# Designing a minibinder for the Mop domain of ModE

A lone tryptophan sat in a short helical stretch of the target, offering its broad aromatic ring beside exposed strand edges and patches of aliphatic side chains. That target was the Mop domain of the transcriptional regulator ModE from Yersinia pestis, and its partner was a 93-residue minibinder.

Target sequence: QTSARNQFFGTLIERDHQQVQQHVNILLSDGKTRLTAAITQQSADRLQLSAGKEVLALIKAPWVKLVT

Starting binder: SSLELKPPPPRADEPRNREATVDVVRDGVRAHIRARYEGALSPTSYMFLLNLRLERGGRVREFLVILASDTPDPEEAAERFAASYDFERLLNQ

In silico complex, binder last:
């Protein structure tokens, strides 16, 4: 099943390590738009996230907020 | 501009089986998926993080996949993702 804006490609930018949850910042393929996701510390450690990792976000529009 | 994915809150009764591994070979592409349940987005929607490794011949690509699904089962979520996605396109993009 597909819908418009269901899919975002990007690259992981440096993580913020100073919060209770880690925030990962992803620069989308347009070079301008950033997607920010909060993930648990356990997931960040298990997945060994690092800057430069390619990211595919498959999330529906209601769960994505535009931040201005 | 920027987009924000709301953080899933931790739950006191989170499922014990939070991870799954799925291996698929399709059209000569080997996909190795490690899926991890991250948390609930709503009573009927769940967030997963997947490590996706694609390989064909000597070419390898890896992705972090951020996935929303209507199942809380990481194996089912990963299998549904694998069935619905064009791995050859991802590998060659």
């Amino acid at each position: 099943q597909t819908s418009a804006r269901n899919q975002f490609f990007g690259t992981l930018i440096e993580r913020d390590h100073q919060q209770v949850q880690q925030h990962v910042n992803i620069l989308l393929s347009d070079g301008k738009t950033r997607l920010t996701a909060a993930i648990t510390q356990q997931s960040a450690d298990r997945l060994q996230l690092s800057a430069g990792k390619e990211v595919l976000a498959l999330i529906k529009a209601p769960w994505v907020k535009l931040v201005t | 501009s920027s987009l924000e994915l709301k953080p899933p809150p931790p739950r006191a009764d989170e499922p014990r089986n939070r991870e799954a591994t799925v291996d698929v070979v399709r059209d000569g592409v080997r996909a190795h998926i490690r899926a991890r349940y991250e948390g609930a987005l709503s009573p009927t929607s769940y967030m997963f993080l997947l490590n996706l490794r694609l390989e064909r011949g000597g070419r390898v690509r890896e992705f972090l996949v951020i996935l929303a699904s209507d199942t809380p089962d990481p194996e089912e979520a990963a299998e549904r993702f694998a069935a619905s996605y064009d791995f050859e396109r991802l590998l060659n993009q």

All structures and binding effects here were computed, and would need experiments to confirm them.

In the starting model, the binder's first strand made backbone hydrogen bonds to target Arg34, Thr36 and Lys65, and its fifth strand paired with target Glu54, Leu56 and Leu58. Binder Leu41, Ser42 and Ser45 gathered around the tryptophan, Trp63. Each trial edited the best binder so far, called the reference, and was compared with it.

## 1. S2I and L49K

Binder Ser2, in the opening loop, touched target Arg34 and hydrogen-bonded to Val67, while binder Leu49, in the fourth strand, rested on target Ile39 and Leu47. The pair of edits was strongly disfavored by the calculation and was dropped. No reliable binding arrangement emerged. Burying a charged lysine against hydrocarbon was a plausible cause, though neither edit was tested alone.

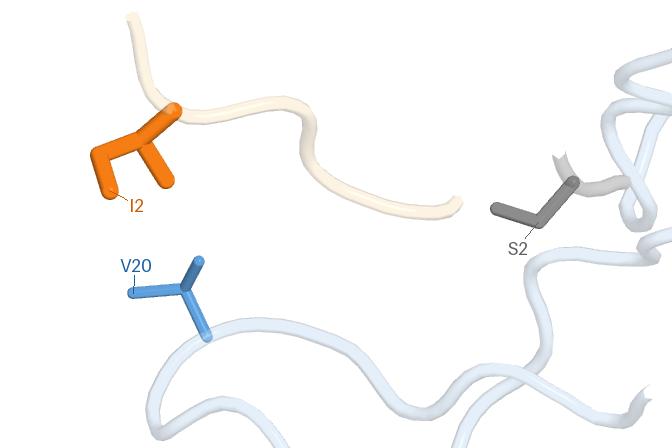
S2I near target Val20, with the old binder overlaid on the new pose, the old side chain gray, the new one orange and the target blue. Each close-up shows one of several predicted models, with close polar atoms joined by dashes; the text goes by what most predictions agree on, which may be fewer bonds.

## 2. R36Y, E62Y and L64W

Binder Arg36, in the third strand, hydrogen-bonded to target Gln42 and Ser43. In the fifth strand, Glu62 formed a salt bridge with target Lys53, and Leu64 touched target Leu49, Lys53 and Val55. These edits were predicted to diminish binding, so the reference stood. Tyr36 kept the bond to Gln42, Tyr62 lost the bridge, and Trp64 reached further, to target Val24, Ile26 and Ile39. Crowding or the lost charge pair may have outweighed the extra packing.

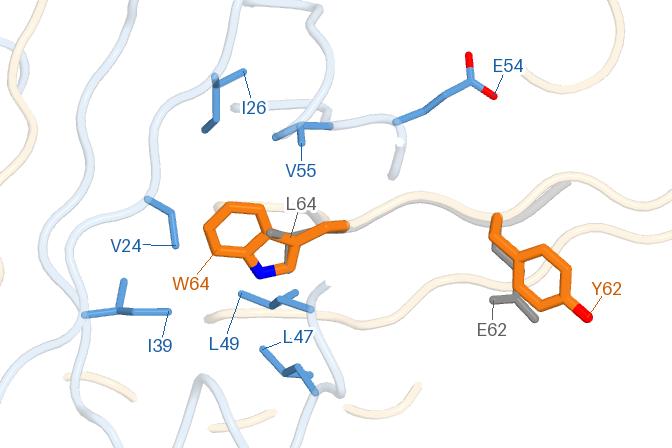
L64W and E62Y with target Val24, Ile26, Ile39, Leu47, Leu49, Glu54 and Val55.

## 3. I66F, Y85E and L90V

The binder's fifth-strand Ile66 lay against target Val55 and Ala57, its loop residue Tyr85 against Gln7, Leu56 and Leu58, and its helical Leu90 against Phe9. The calculation disfavored the set, which was discarded. Phe66 spread across more hydrophobic surface and Val90 retained Phe9, but Glu85 only grazed target Arg5. Removing the tyrosine's cover from the target leucines may have been costly.

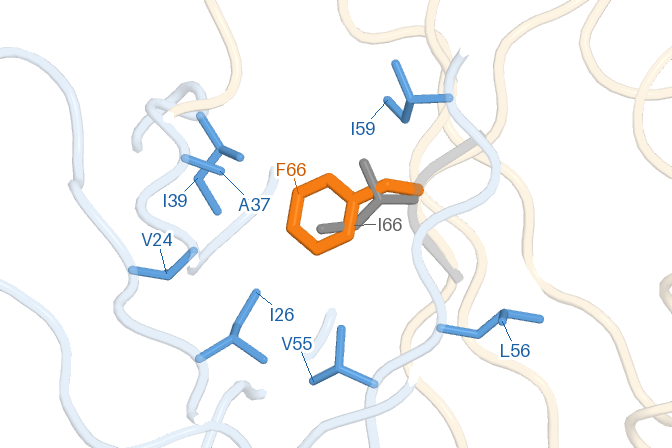
I66F among target Ile26, Ala37, Ile39, Val55 and Ile59.

## 4. L5Y, R61K and A68Y

First-strand Leu5 nestled against target Ala37, Ile59 and Trp63. In the fifth strand, Arg61 paired with target Glu54, and Ala68 touched Ile59 and bonded to the Leu58 backbone. Predicted binding diminished, and the edits were left behind. Lys61 preserved the salt bridge, but Tyr5 moved to target Gln21 and Tyr68 lost the backbone bond, suggesting that the rings fitted poorly into the existing strand pairing.

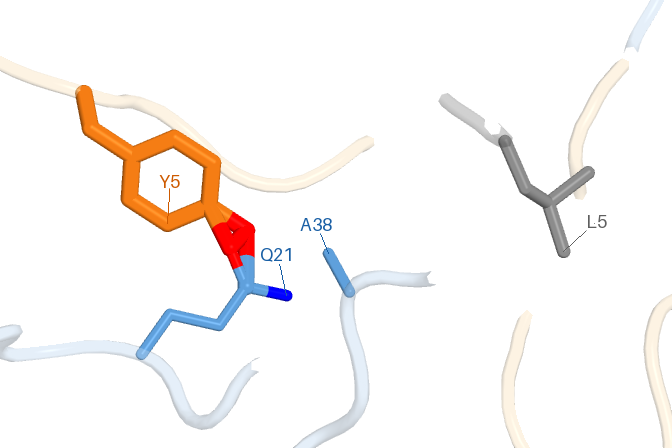
L5Y with target Gln21 and Ala38, the old binder overlaid on the new pose.

## 5. L5I and I66L

Binder Leu5 contacted target Ala37, Ile59 and Trp63, and binder Ile66 contacted Val55 and Ala57. Exchanging these isomers left predicted binding about the same, and the reference stayed. Both kept their backbone bonds and touched target Ile59, so similarly sized aliphatic groups seemed acceptable here.

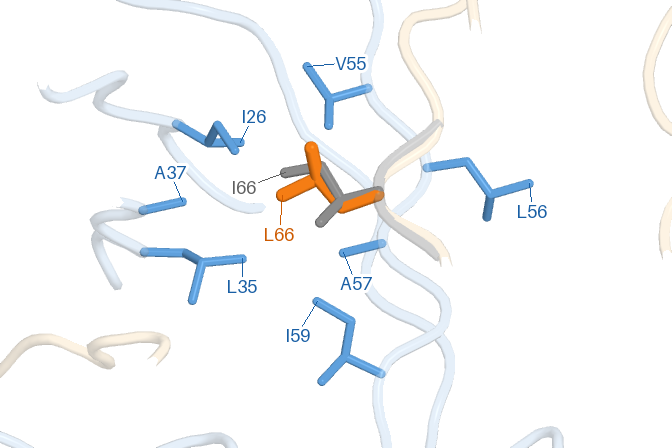
I66L beside target Val55, Leu56, Ala57 and Ile59.

## 6. S1Q, S2W and L3I

The binder's opening serines both met target Arg34, while its Leu3 sat among target Phe8, Thr33, Leu35, Val64 and Leu66. The calculation showed no real preference, and nothing was kept. Gln1 added a hydrogen bond to target Thr33 and Trp2 reached Asn25 and Thr36, but Ile3 lost Phe8 and Leu66. Gains and losses may have cancelled.

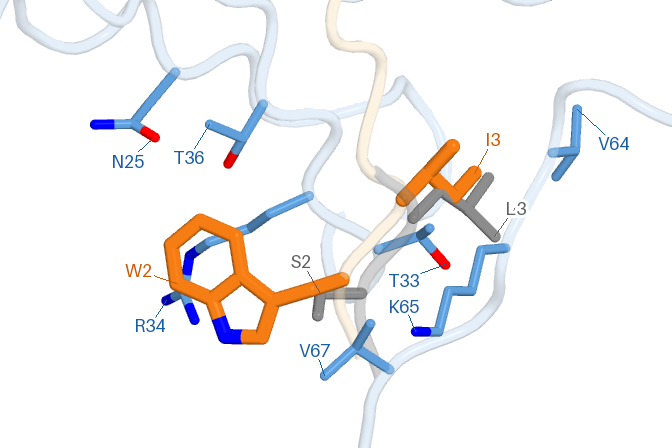
L3I and S2W with target Asn25, Thr33, Arg34, Thr36, Val64 and Val67.

## 7. R36F and L90V

Binder Arg36 bonded to target Gln42 and Ser43 near the like-charged Arg46, and binder Leu90 touched target Phe9. Neither favored nor disfavored by the calculation, this pair was set aside. Phe36 leaned on target Arg46 and Leu47, while Val90 had no lasting contact. Relief of repulsion perhaps balanced the lost interactions.

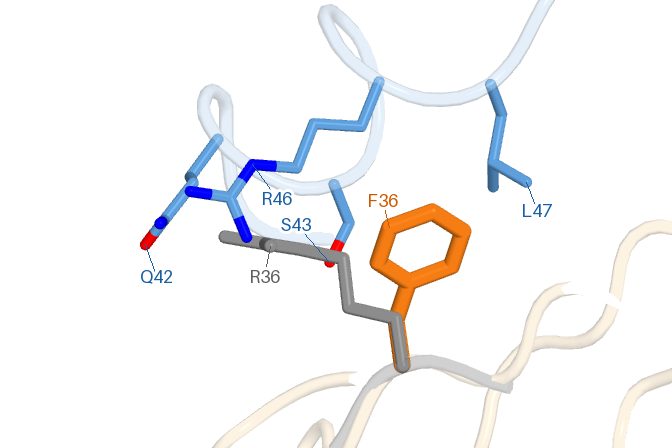
R36F facing target Gln42, Ser43, Arg46 and Leu47.

## 8. F63N

Phe63, in the binder's fifth strand, lay against target Glu54. The edit made little difference to computed binding and was not retained. Asn63 touched the same glutamate, suggesting that this position had no particular need for an aromatic ring.

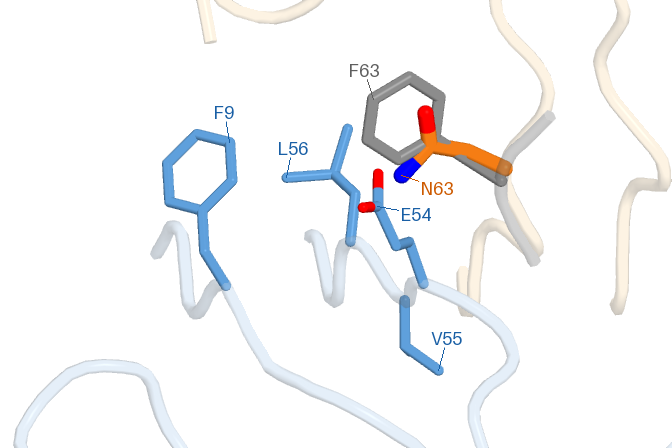
F63N near target Phe9, Glu54, Val55 and Leu56.

## 9. K6Q

Lys6, in the binder's first strand, only brushed target Trp63. Predicted binding held roughly level, leaving the reference in place. Gln6 made a backbone bond with Trp63 and touched target Lys65, while binder Leu5 lost target Ile59. A neutral polar side chain appeared to serve about as well as lysine.

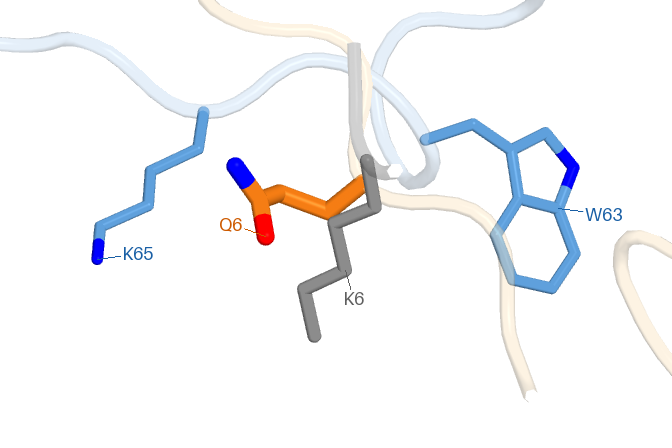
K6Q beside target Trp63 and Lys65.

## 10. L5W, S42I and I66S

Binder Leu5 and third-strand Ser42 both touched target Trp63, while binder Ile66 covered target Val55 and Ala57. The combination was predicted to diminish binding greatly and was rejected. The complex could not be modelled with confidence. Tryptophan may have overfilled one hydrophobic site while serine left another bare, but the individual effects were not separable.

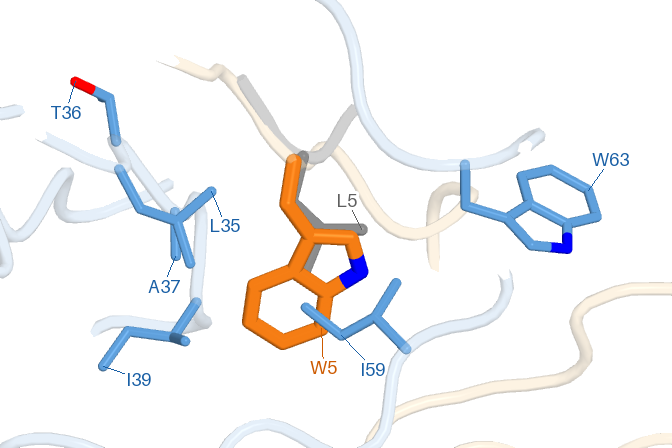
L5W with target Leu35, Thr36, Ala37, Ile39, Ile59 and Trp63.

## 11. L3I

Binder Leu3 occupied the target pocket lined by Phe8, Thr33, Leu35, Val64 and Leu66. On its own, this edit was disfavored by the calculation, so leucine remained. As in trial 6, Ile3 kept its backbone bonds but lost Phe8 and Leu66. Branching closer to the backbone probably filled the pocket less well, a cost that the accompanying edits may have masked earlier.

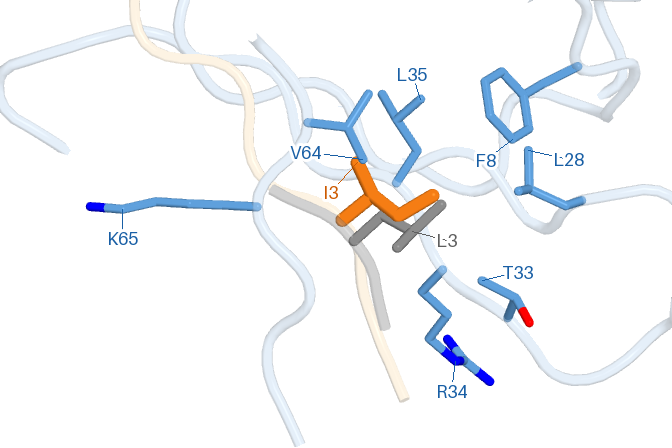
L3I among target Phe8, Leu28, Thr33, Leu35 and Val64.

## 12. L90A

Leu90, in the binder's second helix, rested on target Phe9. Shortening it had no clear effect on predicted binding, and the reference was unchanged. Ala90 made no persistent contact with the target, implying that this bit of packing contributed little.

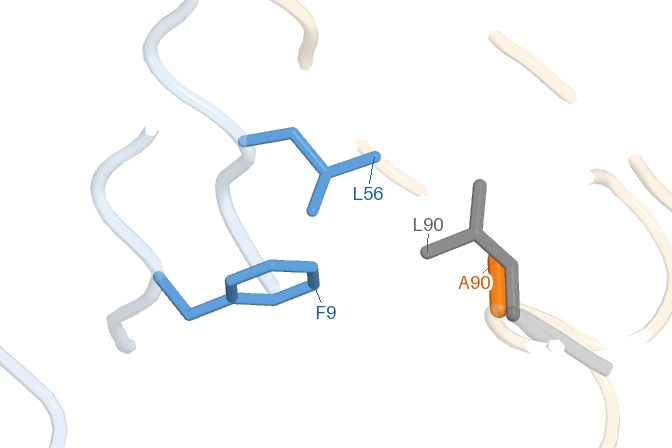
L90A near target Phe9 and Leu56.

## 13. R36E

Binder Arg36 hydrogen-bonded to target Gln42 and Ser43, with its positive charge close to target Arg46. Reversing the charge was predicted to boost binding, and this design became the reference. Glu36 formed a salt bridge with Arg46 and touched target Leu47. A better electrostatic and steric match was the likely reason, since removing the charge with bulky phenylalanine had brought no gain in trial 7.

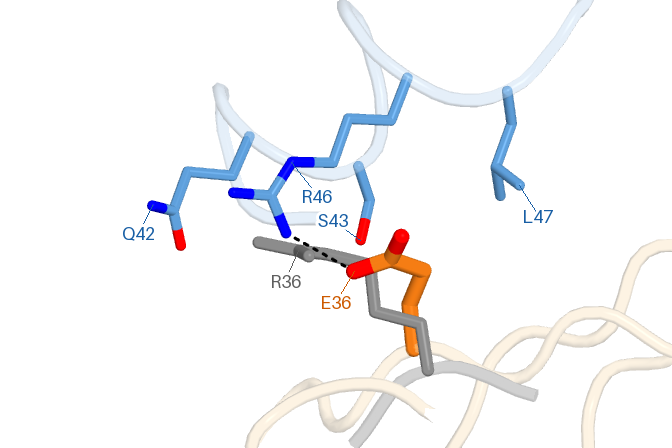
R36E facing target Gln42, Ser43, Arg46 and Leu47.

## 14. E36I

The binder's new Glu36 paired with target Arg46 and lay against Leu47. The calculation rated isoleucine about equally, so glutamate was kept. Ile36 touched both residues without a salt bridge. The bridge therefore seemed dispensable, provided that a moderately sized side chain packed here without bringing positive charge.

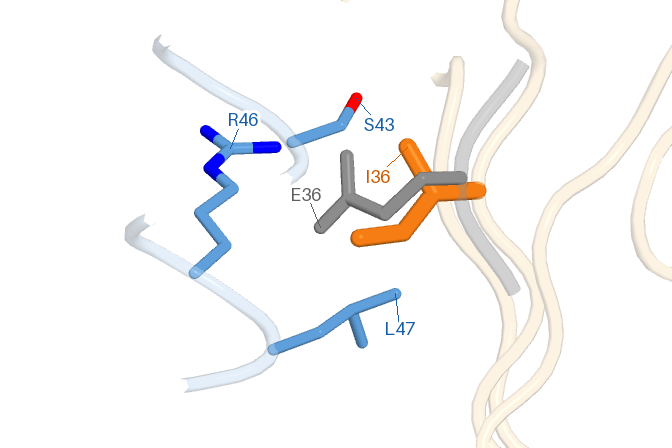
E36I beside target Ser43, Arg46 and Leu47.

## 15. P7L, P9A and A68N

In the current reference, first-strand Pro7 and loop residue Pro9 had no consistent target contacts, while Ala68 met target Leu58 and Ile59. The calculation favored these edits, and all three joined R36E in the reference. Leu7 reached target Ala38, whereas Ala9 stayed unengaged. Asn68 kept alanine's contacts and added hydrogen bonds to target Arg5 and the Lys60 backbone, and binder Asp70 gained a salt bridge with Lys60. Either these polar links or freeing the strand from proline could have helped.

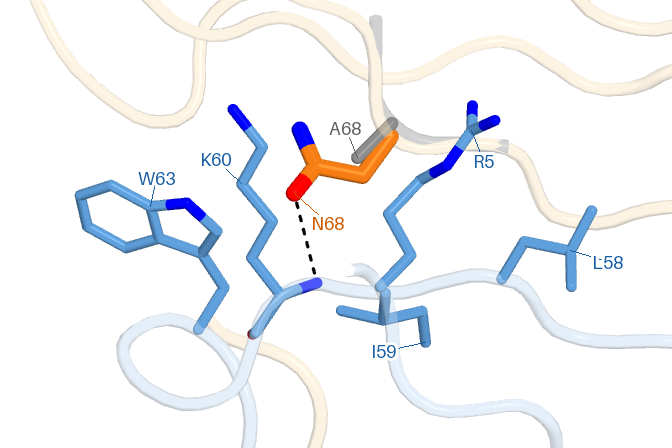
A68N with target Arg5, Leu58, Ile59, Lys60 and Trp63.

## 16. K6E

Binder Lys6 now lay against target Trp63 and shared a backbone bond with it. This reversal was predicted to diminish binding and was not adopted. Glu6 kept both interactions, so the local contacts did not explain the result. Farther away, binder Glu38 lost its hydrogen bonding to target Thr40.

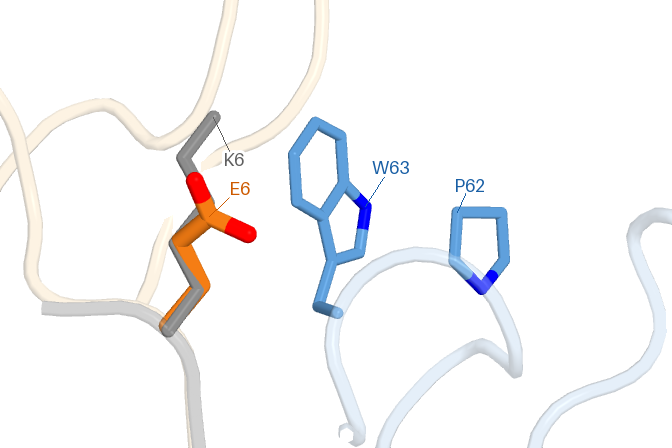
K6E beside target Pro62 and Trp63.

## 17. R34Y, N68Y and Q93Y

The binder's third-strand Arg34 bonded to the backbone of target Arg46, its Asn68 engaged target Arg5 and Leu58 through Lys60, and its terminal Gln93 touched target Phe9. Computed binding scarcely changed, and the reference stood. Tyr34, Tyr68 and Tyr93 met target Leu47, Val64 and Phe9, respectively. The binder also shifted, and new first-strand contacts may have offset the hydrogen bonds lost at position 68.

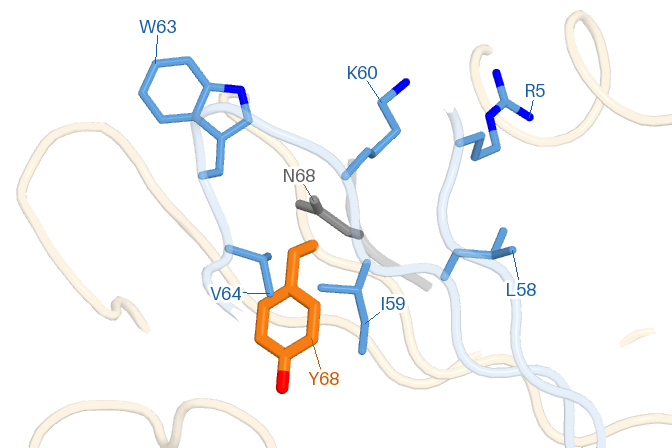
N68Y with target Arg5, Leu58, Ile59, Lys60, Trp63 and Val64.

## 18. L3R and E4Y

Binder Leu3 filled the pocket at target Phe8, while binder Glu4 paired with the target Lys65 backbone and touched Val67. Together the edits were predicted to boost binding, and both were kept. Arg3 touched only target Thr33, and Tyr4 took over binder Ser2's contacts with target Arg34 and Val67. The strand had slid by two residues, placing binder Leu5 in the pocket. Such a shift keeps alternating side chains facing the same way, and the new register probably mattered more than either new side chain's own contacts.

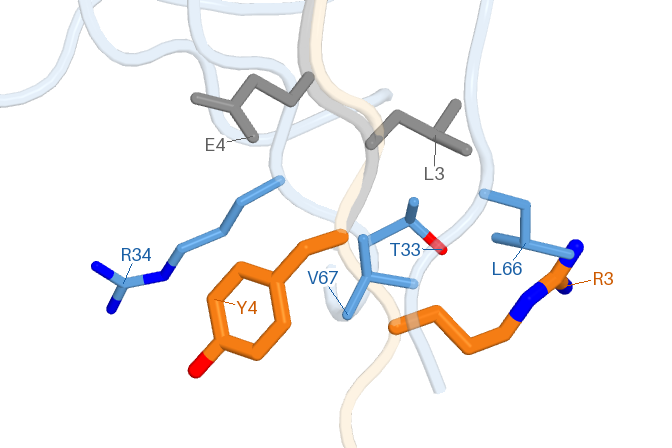
L3R and E4Y with target Thr33, Arg34, Leu66 and Val67, the old binder overlaid on the new pose.

## The resulting design

The best design carried L3R, E4Y, P7L, P9A, R36E and A68N, and the calculation strongly favored it over the start.

Final binder: SSRYLKLPAPRADEPRNREATVDVVRDGVRAHIRAEYEGALSPTSYMFLLNLRLERGGRVREFLVILNSDTPDPEEAAERFAASYDFERLLNQ

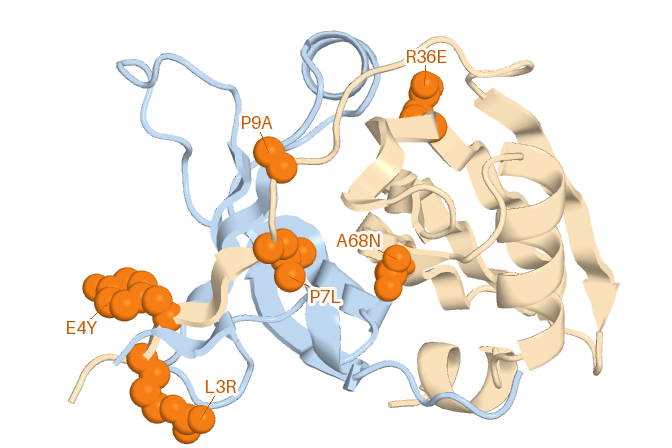
The whole final complex, with the target pale blue, the binder pale orange and side chains that differ from the start as orange spheres.

## What this target wanted from a binder

The predictions favored backbone pairing through the binder's first and fifth strands, supported by medium-sized aliphatic side chains. In the final register, binder Leu5 filled the pocket at target Phe8, and binder Leu7 covered target Leu35, Ala37, Ile59 and Val64. Having leucine in that pocket appeared to matter more than which position supplied it. Binder Leu49, Leu64, Ile66 and Tyr85 covered further hydrophobic surface, while Leu41, Ser42 and Ser45 stayed against target Trp63.

Opposite target Arg46, the predictions favored glutamate at binder position 36, with isoleucine about as good. Asparagine at 68 offered extra hydrogen bonds, although it was tested only alongside other edits. Binder positions 63 and 90 tolerated smaller side chains.

The clearest things to avoid, by these predictions, were arginine at binder position 36, isoleucine in the Phe8 pocket and, in the earlier register, glutamate at 6. Combined edits also cautioned against charge at 49 or 85, large rings at 5 or 64, and serine at 66, without establishing any one of them as the cause.